A histidine just after two prolines marks the loop that, with a neighbouring helical stretch, forms this site on a DUF7661 domain-containing protein from Nitrospirota. The binder is a nanobody, numbered sequentially rather than by an antibody scheme. Every structure and effect on binding here is computed, not measured.

Target sequence: MSDLKAESLSFDVFGRMMQAKRIDGRWQLFLVGAEGKKRPVPDVSVPPHLSAEELLTFLDDLYHEFASPSHPSVRRC

Starting nanobody: EVQLVESGGGLVQPGGSLRLSCTTSTSLSRLFYVGWYRQAPGKQRELVASILRSGNLNYADSMKGRFTISRDNARNTVFLEMNNLTTEDTAVYYCNAIRIRPGRRVDHYWGQGTQVTVSS

This is the structural model for those sequences.
């Protein structure tokens, strides 16, 4: 599988757009603003060996306080 | 705080087997991830295997087919079965767990480690 080789993955995190990039064998997270500008998410230690599916679950757990009836789960884009 | 206690290390001959245990002070369902890392003298710590709360398994390529990670949720214990050991498997083996807490905090926990020595 080439999930760990993916340059970047996009997620709808309870209505907020986020991107995960594979850099130096590690996942780095970014918020994607209204203008498409990416801001790094600081101070989140993502386990380095997560697959894309596991990263989706990680984000769902991490940001679950933002779940709502209109955004009940994290979705991959 | 989550405490992790490793056991099952020791001296074994090449070709032998060992079973490592990691008992956690909290339910495994509260942990996103429990995994095993190892560190040989003069080497960096490396992932051996991990098991996610979902049950998904991950193995480092070099351990594939020889090592098996499993868990017993009722006993809050994660196991690493190591078979067909070689001298290159000699290392301190560490249990690692990750908990995702309210407020977007990711906490990492480590055990003290258990020595595995493979020697003829």
């Amino acid at each position: 599988m080439s999930d760990l080789k993916a340059e970047s993955l996009s997620f709808d995190v309870f209505g907020r757009m986020m991107q995960a990039k594979r850099i130096d064998g590690r996942w780095q997270l970014f918020l994607v603003g209204a203008e498409g500008k990416k801001r790094p998410v600081p101070d989140v230690s993502v386990p380095p060996h997560l697959s894309a599916e596991e990263l989706l679950t990680f984000l769902d757990d991490l940001y679950h306080e933002f779940a709502s009836p209109s955004h009940p789960s994290v979705r991959r884009c | 705080e989550v405490q992790l206690v490793e056991s099952g290390g020791g001296l074994v001959q090449p070709g032998g087997s060992l079973r490592l245990s990691c008992t956690t002070s909290t339910s495994l369902s509260r942990l996103f991830y429990v995994g095993w890392y190892r560190q040989a003298p003069g080497k960096q710590r490396e992932l051996v295997a991990s098991i996610l709360r979902s049950g998904n398994l991950n193995y480092a390529d070099s351990m594939k087919g020889r090592f098996t990670i499993s868990r017993d949720n009722a006993r809050n214990t994660v196991f690493l079965e190591m078979n067909n050991l070689t001298t290159e498997d000699t290392a301190v083996y560490y249990c690692n767990a990750i908990r995702i807490r309210p407020g977007r905090r990711v906490d990492h926990y480590w055990g003290q480690g258990t020595q595995v020595t493979v020697s003829s």

Each variant is made from the parent sequence, the best design so far, and its substitutions carry forward only where stated.

## Variant 1

Q: Is N56Y+R104N worth making? In the binder's CDR2, N56 grazes target E54. In CDR3, R104 lies against target L62, Y63 and F66 and forms a salt bridge with E65.

A: Not for binding; no change is expected. Y56 rests on target E53 and E54, while N104 keeps only L62 and Y63. Gains may offset losses, or neither may matter much.

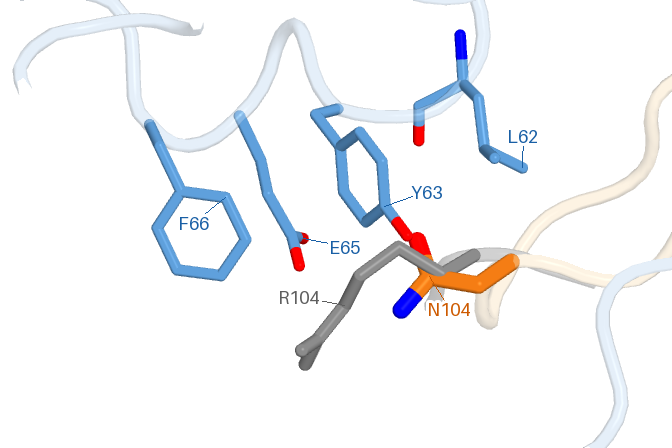
R104N beside target L62, Y63, E65 and F66, with the old side chain gray, the new one orange and the target blue. Dashes in these pictures mark polar contacts in a single prediction; the discussion ignores those that don't recur across predictions.

## Variant 2

Q: What verdict would you give F32L? In CDR1, F32 nestles against target L50, T57 and F58.

A: Unfavourable; predicted binding goes down. No reliable pose emerges, but leucine may fill this largely hydrophobic patch less well than a ring.

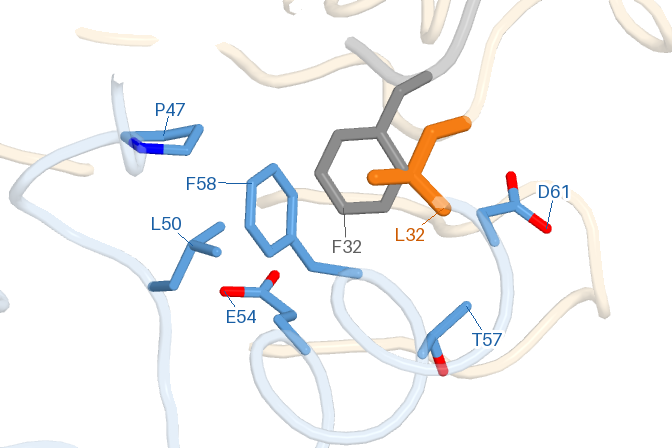
F32L near target L50, T57 and F58.

## Variant 3

Q: How does I100H+R104W compare with the parent sequence? In CDR3, I100 sits on target F58, D61 and L62, and R104 pairs with target E65.

A: It is predicted to underperform badly. The complex cannot be modelled with confidence, and either histidine's polarity or tryptophan's bulk could be responsible.

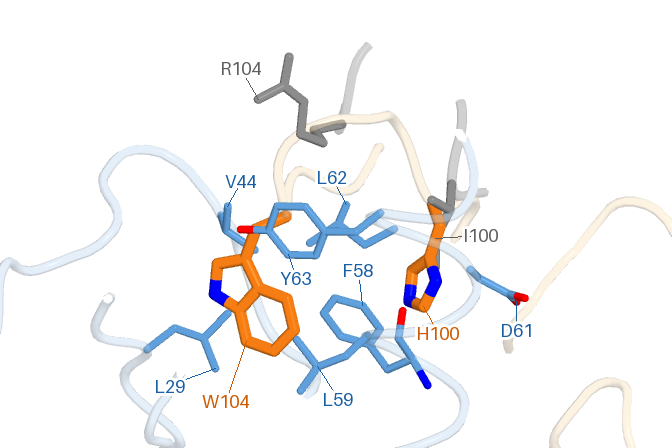
I100H+R104W laid onto the earlier pose, near target F58, D61, L62 and Y63.

## Variant 4

Q: Would you keep or drop R104V, which replaces the arginine spanning target L62, Y63, E65 and F66?

A: Either way; predicted binding hardly shifts. V104 retains target L62 and Y63, and binder F32 and Y33 pick up target P47. The salt bridge appears dispensable.

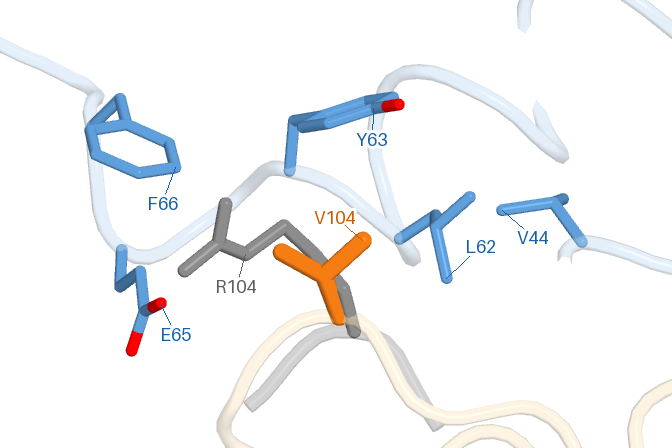
R104V beside target L62, Y63, E65 and F66.

## Variant 5

Q: Is F32L+I100V worth it? Binder F32 and I100 both touch target F58.

A: Probably not; binding is predicted to fall. The pose is uncertain. F32L also loses ground alone, so valine's share is unknown.

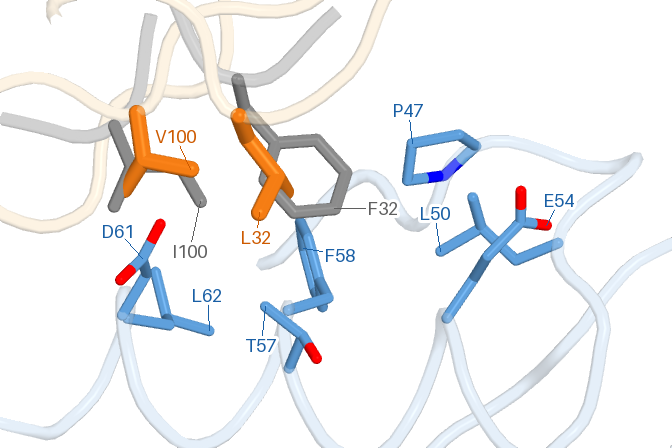
F32L+I100V near target L50, T57, F58, D61 and L62.

## Variant 6

Q: What is the verdict on F32Y, which adds a hydroxyl to the ring lying against target L50, T57 and F58?

A: Very unfavourable; computed binding drops sharply. There is no dependable pose to inspect, but the hydroxyl may be crowded or buried without a partner. Taken with F32L, this suggests a close fit for phenylalanine.

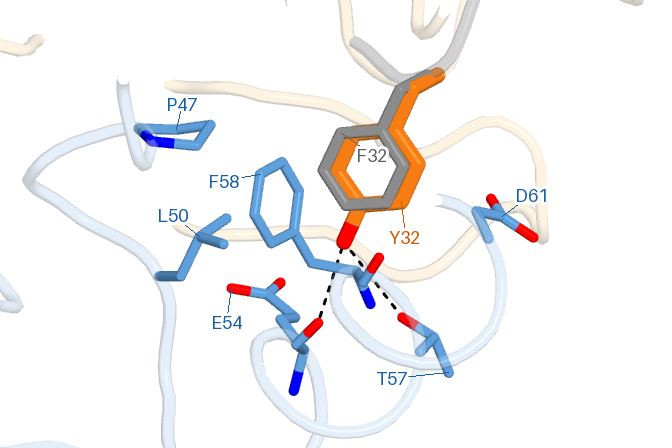
F32Y near target L50, T57 and F58.

## Variant 7

Q: How does L52F measure up? In CDR2, L52 leans on target E54.

A: It is predicted to match the parent sequence. F52 adds target L50, and binder Y33 reaches target P47 and H49, yet these extra contacts bring no evident benefit.

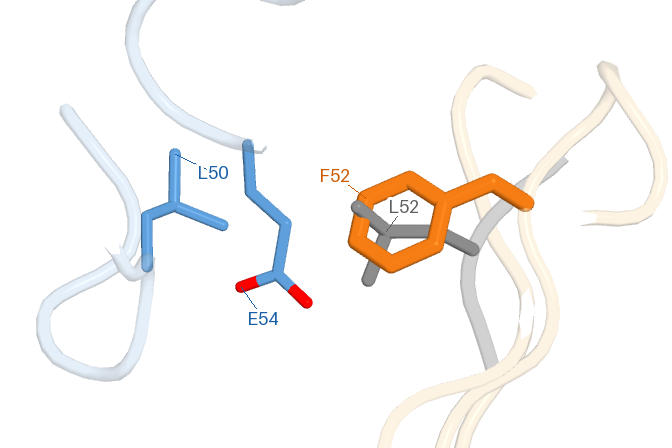
L52F beside target L50 and E54.

## Variant 8

Q: Would you keep S54N+H108E? S54 in CDR2 has no lasting contact, while H108 in CDR3 touches and hydrogen-bonds to target S45.

A: Keep it; predicted binding improves, and this becomes the parent sequence. N54 only brushes target T57, and E108 has no steady partner. The gain may be indirect, as binder S50 now hydrogen-bonds to target E54 and binder L52 meets target T57. Neither substitution can be credited alone.

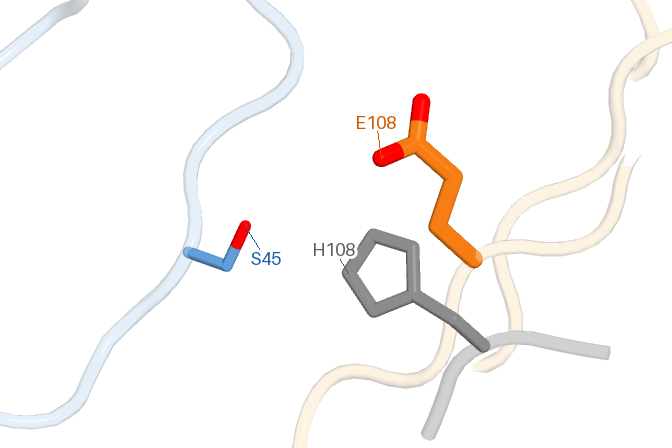
H108E beside target S45.

## Variant 9

Q: Is I98V+R104G worthwhile? In CDR3, I98 rests on target P47, and R104 spans target L62, Y63, E65 and F66.

A: Probably not; weaker binding is expected. V98 scarcely reaches target P47, and G104 only skims target L62. Lost packing at either position, or glycine's flexibility, could explain it.

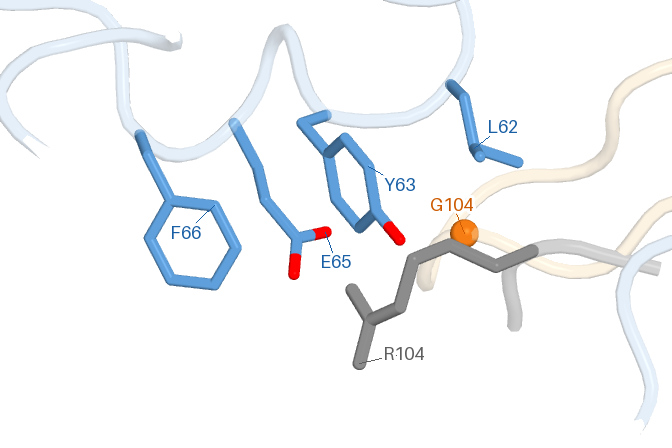
R104G beside target L62, Y63, E65 and F66.

## Variant 10

Q: What verdict does I100P get? The isoleucine covers target F58, D61 and L62.

A: Very unfavourable; modelled binding falls steeply. No trustworthy pose results. Proline restricts the backbone and lacks an amide hydrogen, which may distort CDR3 in this sequence.

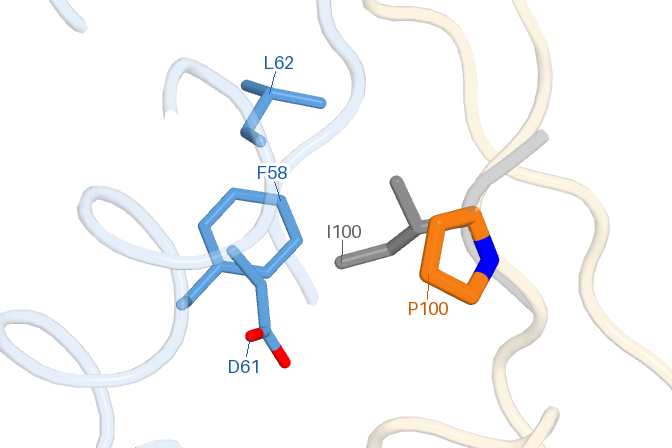
I100P near target F58, D61 and L62.

## Variant 11

Q: How does S50R+R53P compare? In CDR2, S50 hydrogen-bonds to target E54, and R53 forms a salt bridge with target D61.

A: It is expected to underperform the parent sequence. R50 pairs with target E54 and bonds to the backbone of target H49, but P53 hardly reaches D61. The new salt bridge may not repay the lost one, or proline may strain the loop.

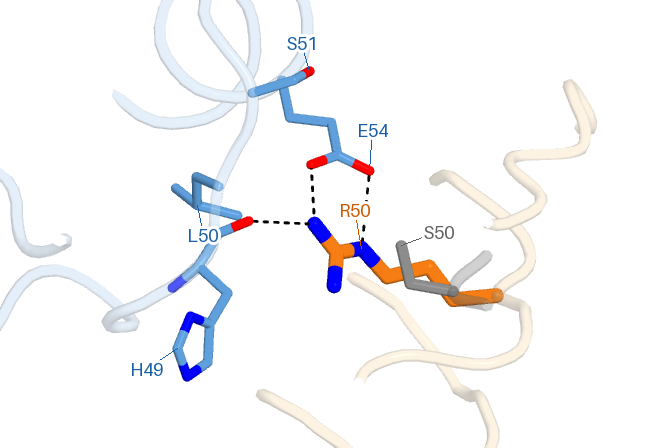
S50R among target H49, L50, S51 and E54.

## Variant 12

Q: Would you keep or drop N58Y? In CDR2, N58 makes only glancing contact with target S51 and E54.

A: Keep it; predicted binding improves greatly, giving a new parent sequence. Y58 settles against target H49 and the pose shifts. Binder F32 gains target P47, and binder Y33 gains P47 and P48, although S50 loses its hydrogen bond. Aromatic side chains pack well against histidine and proline rings, which probably favours this arrangement.

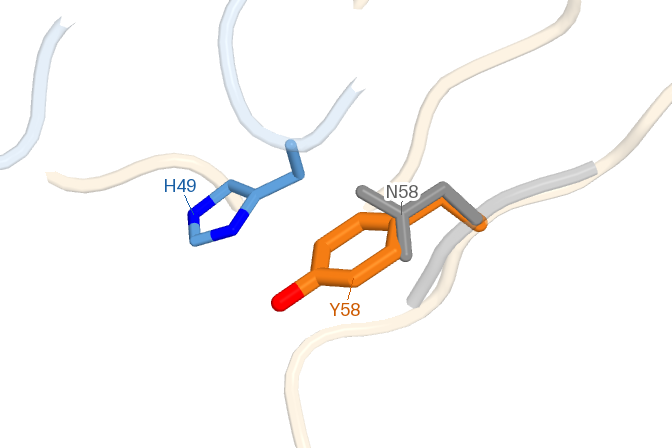
N58Y beside target H49, with the old binder laid onto the new pose.

## Variant 13

Q: Is R104Y worth making? R104 runs along target L62, Y63, E65 and F66, pairing its charge with E65.

A: Probably not; binding is predicted to weaken. Y104 touches only target Y63 and F66. Since valine gives up the salt bridge harmlessly, an awkward fit for the large ring is the likelier cause.

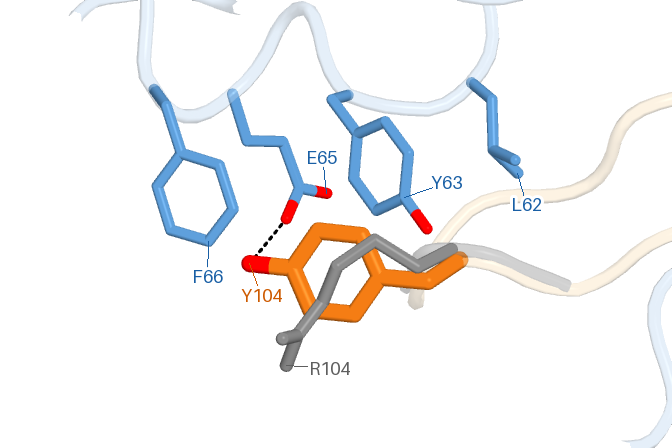
R104Y beside target L62, Y63, E65 and F66.

## Variant 14

Q: What is the verdict on Y58L, which replaces the tyrosine resting on target H49?

A: Very unfavourable; predicted binding plunges. L58 contacts target E54 instead, and the pose shifts, taking binder F32 and Y33 off the target's prolines. Binder Y33 and Y37 gain hydrogen bonds to target H49, but these apparently cannot replace the ring packing.

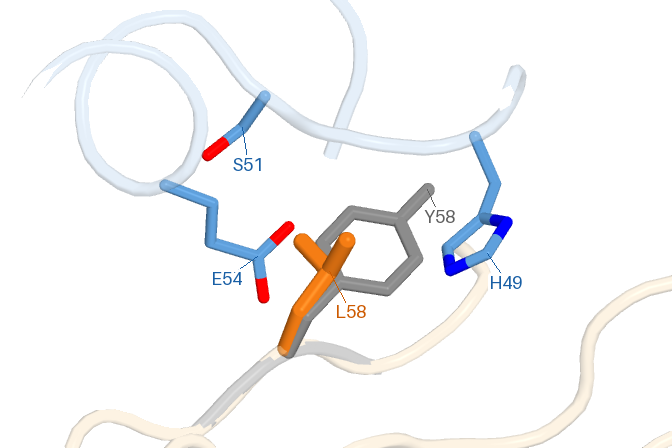
Y58L near target H49, S51 and E54, with the old binder laid onto the new pose.

## Variant 15

Q: How does N56R+I100P fare? Binder N56 now hydrogen-bonds to target E54, and I100 covers target F58, D61 and L62.

A: It is predicted to fall far short of the parent sequence. R56 lies against E54 without that bond, and P100 has no stable contact. Losing the packing at position 100 is a plausible cause, though N56R may contribute.

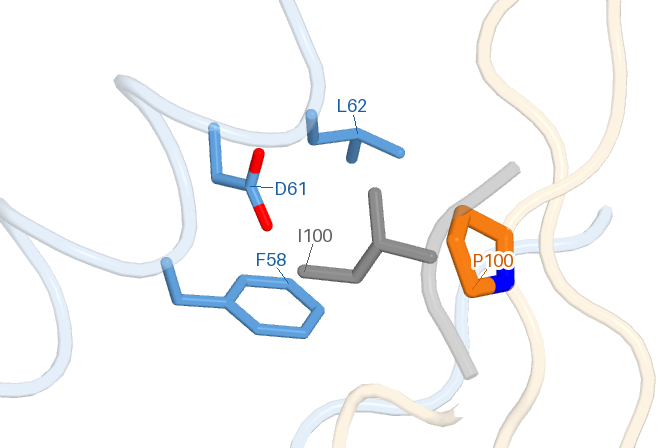
I100P near target F58, D61 and L62.

## Variant 16

Q: Would you keep I98F+R104D? Binder I98 touches target S45 and P47, and R104 pairs with target E65.

A: Either way; computed binding stays about level. F98 spreads across target S45 through P48, while D104 keeps target Y63 and F66 but puts a negative charge near E65. Broader packing may balance the repulsion.

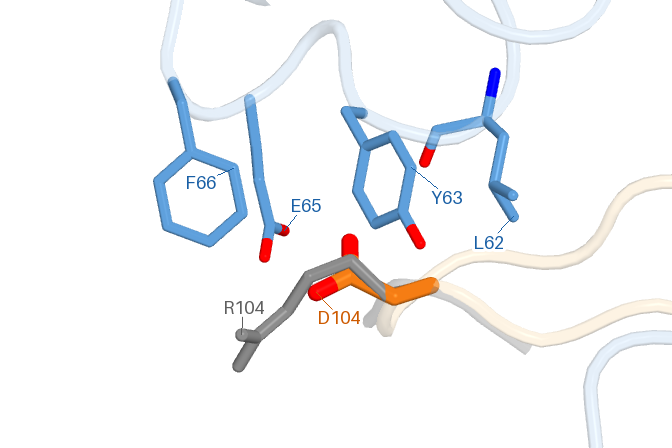
R104D beside target L62, Y63, E65 and F66.

## Variant 17

Q: Is Y33W+I100D worth it? In CDR1, Y33 lies on target P47 and P48, while I100 meets target F58, D61 and L62.

A: Probably not; a large loss of binding is predicted. W33 keeps both prolines. D100 loses target L62 and sits near the like-charged D61, making it the stronger suspect, though it is not tested alone.

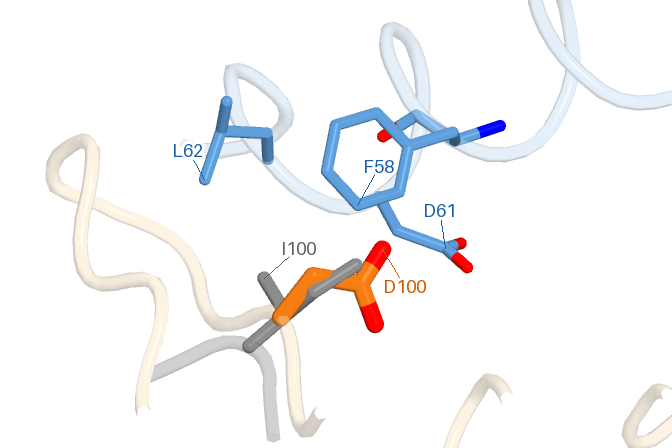
I100D near target F58, D61 and L62.

## Variant 18

Q: What verdict would you give I100P+G103N? In CDR3, I100 contacts target F58, D61 and L62, and G103 grazes target E65.

A: Favourable; predicted binding goes up, and both substitutions join the parent sequence. P100 keeps the isoleucine's partners, and N103 only brushes target L62 and E65. Binder P102 gains packing with target H64 and a backbone hydrogen bond with E65, while Y58 bonds to target H49. Given proline's earlier losses, the pair may reshape CDR3 together, but G103N is untested alone.

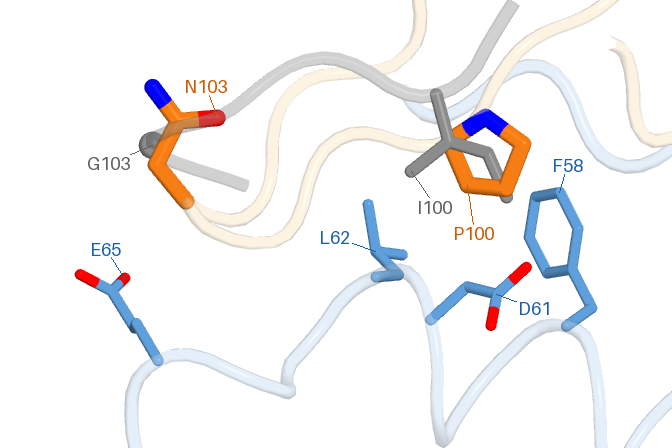
I100P+G103N near target F58, D61, L62 and E65.

## Variant 19

Q: How does R104S compare? R104 now has a backbone hydrogen bond with target L62, packing against Y63 and F66, and a salt bridge with E65.

A: It is expected to match the parent sequence. S104 keeps the backbone bond and target Y63, and hydrogen-bonds to E65, which seems to be enough.

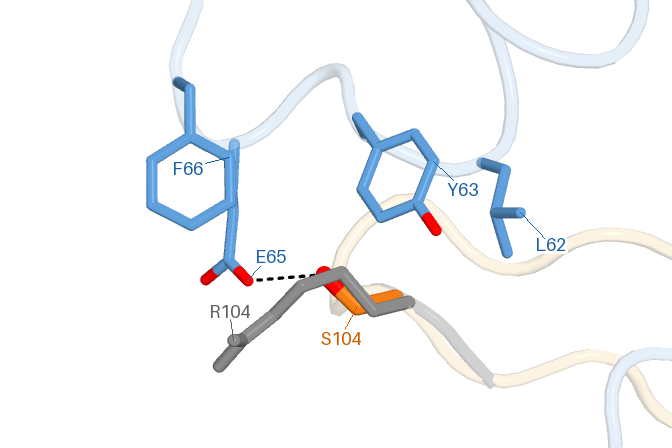
R104S beside target L62, Y63, E65 and F66.

## The resulting design

The best design carries S54N+N58Y+I100P+G103N+H108E. Its interface is modelled with confidence, and its predicted binding is far better than the starting nanobody's.

Final sequence: EVQLVESGGGLVQPGGSLRLSCTTSTSLSRLFYVGWYRQAPGKQRELVASILRNGNLYYADSMKGRFTISRDNARNTVFLEMNNLTTEDTAVYYCNAIRPRPNRRVDEYWGQGTQVTVSS

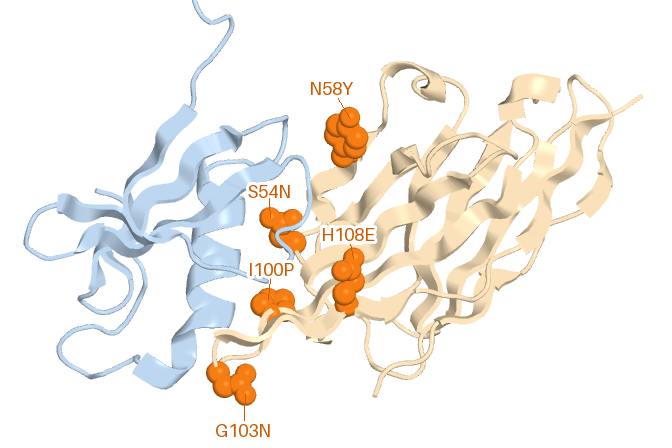
The final complex, with the target pale blue, the binder pale orange and side chains that differ from the start as orange spheres.

## What this target wants

The predictions favour aromatic rings around the target's P47, P48 and H49 loop. Binder Y58 meets the histidine, Y33 covers the prolines, and F32 bridges to target L50, T57 and F58. Along the helical stretch, they favour nonpolar packing from binder position 100: isoleucine, or proline when accompanied by N103. The best model also gives target E54 and D61 polar partners in binder N56 and R53, and bonds the CDR3 backbone to target L62 and E65. S54N+H108E helps as a pair.

Binder position 104 tolerates valine or serine, but variants with a large ring or glycine there fare worse. The predictions also argue against leucine or tyrosine at binder position 32, leucine at 58 and, less certainly, a negative charge at 100 facing target D61.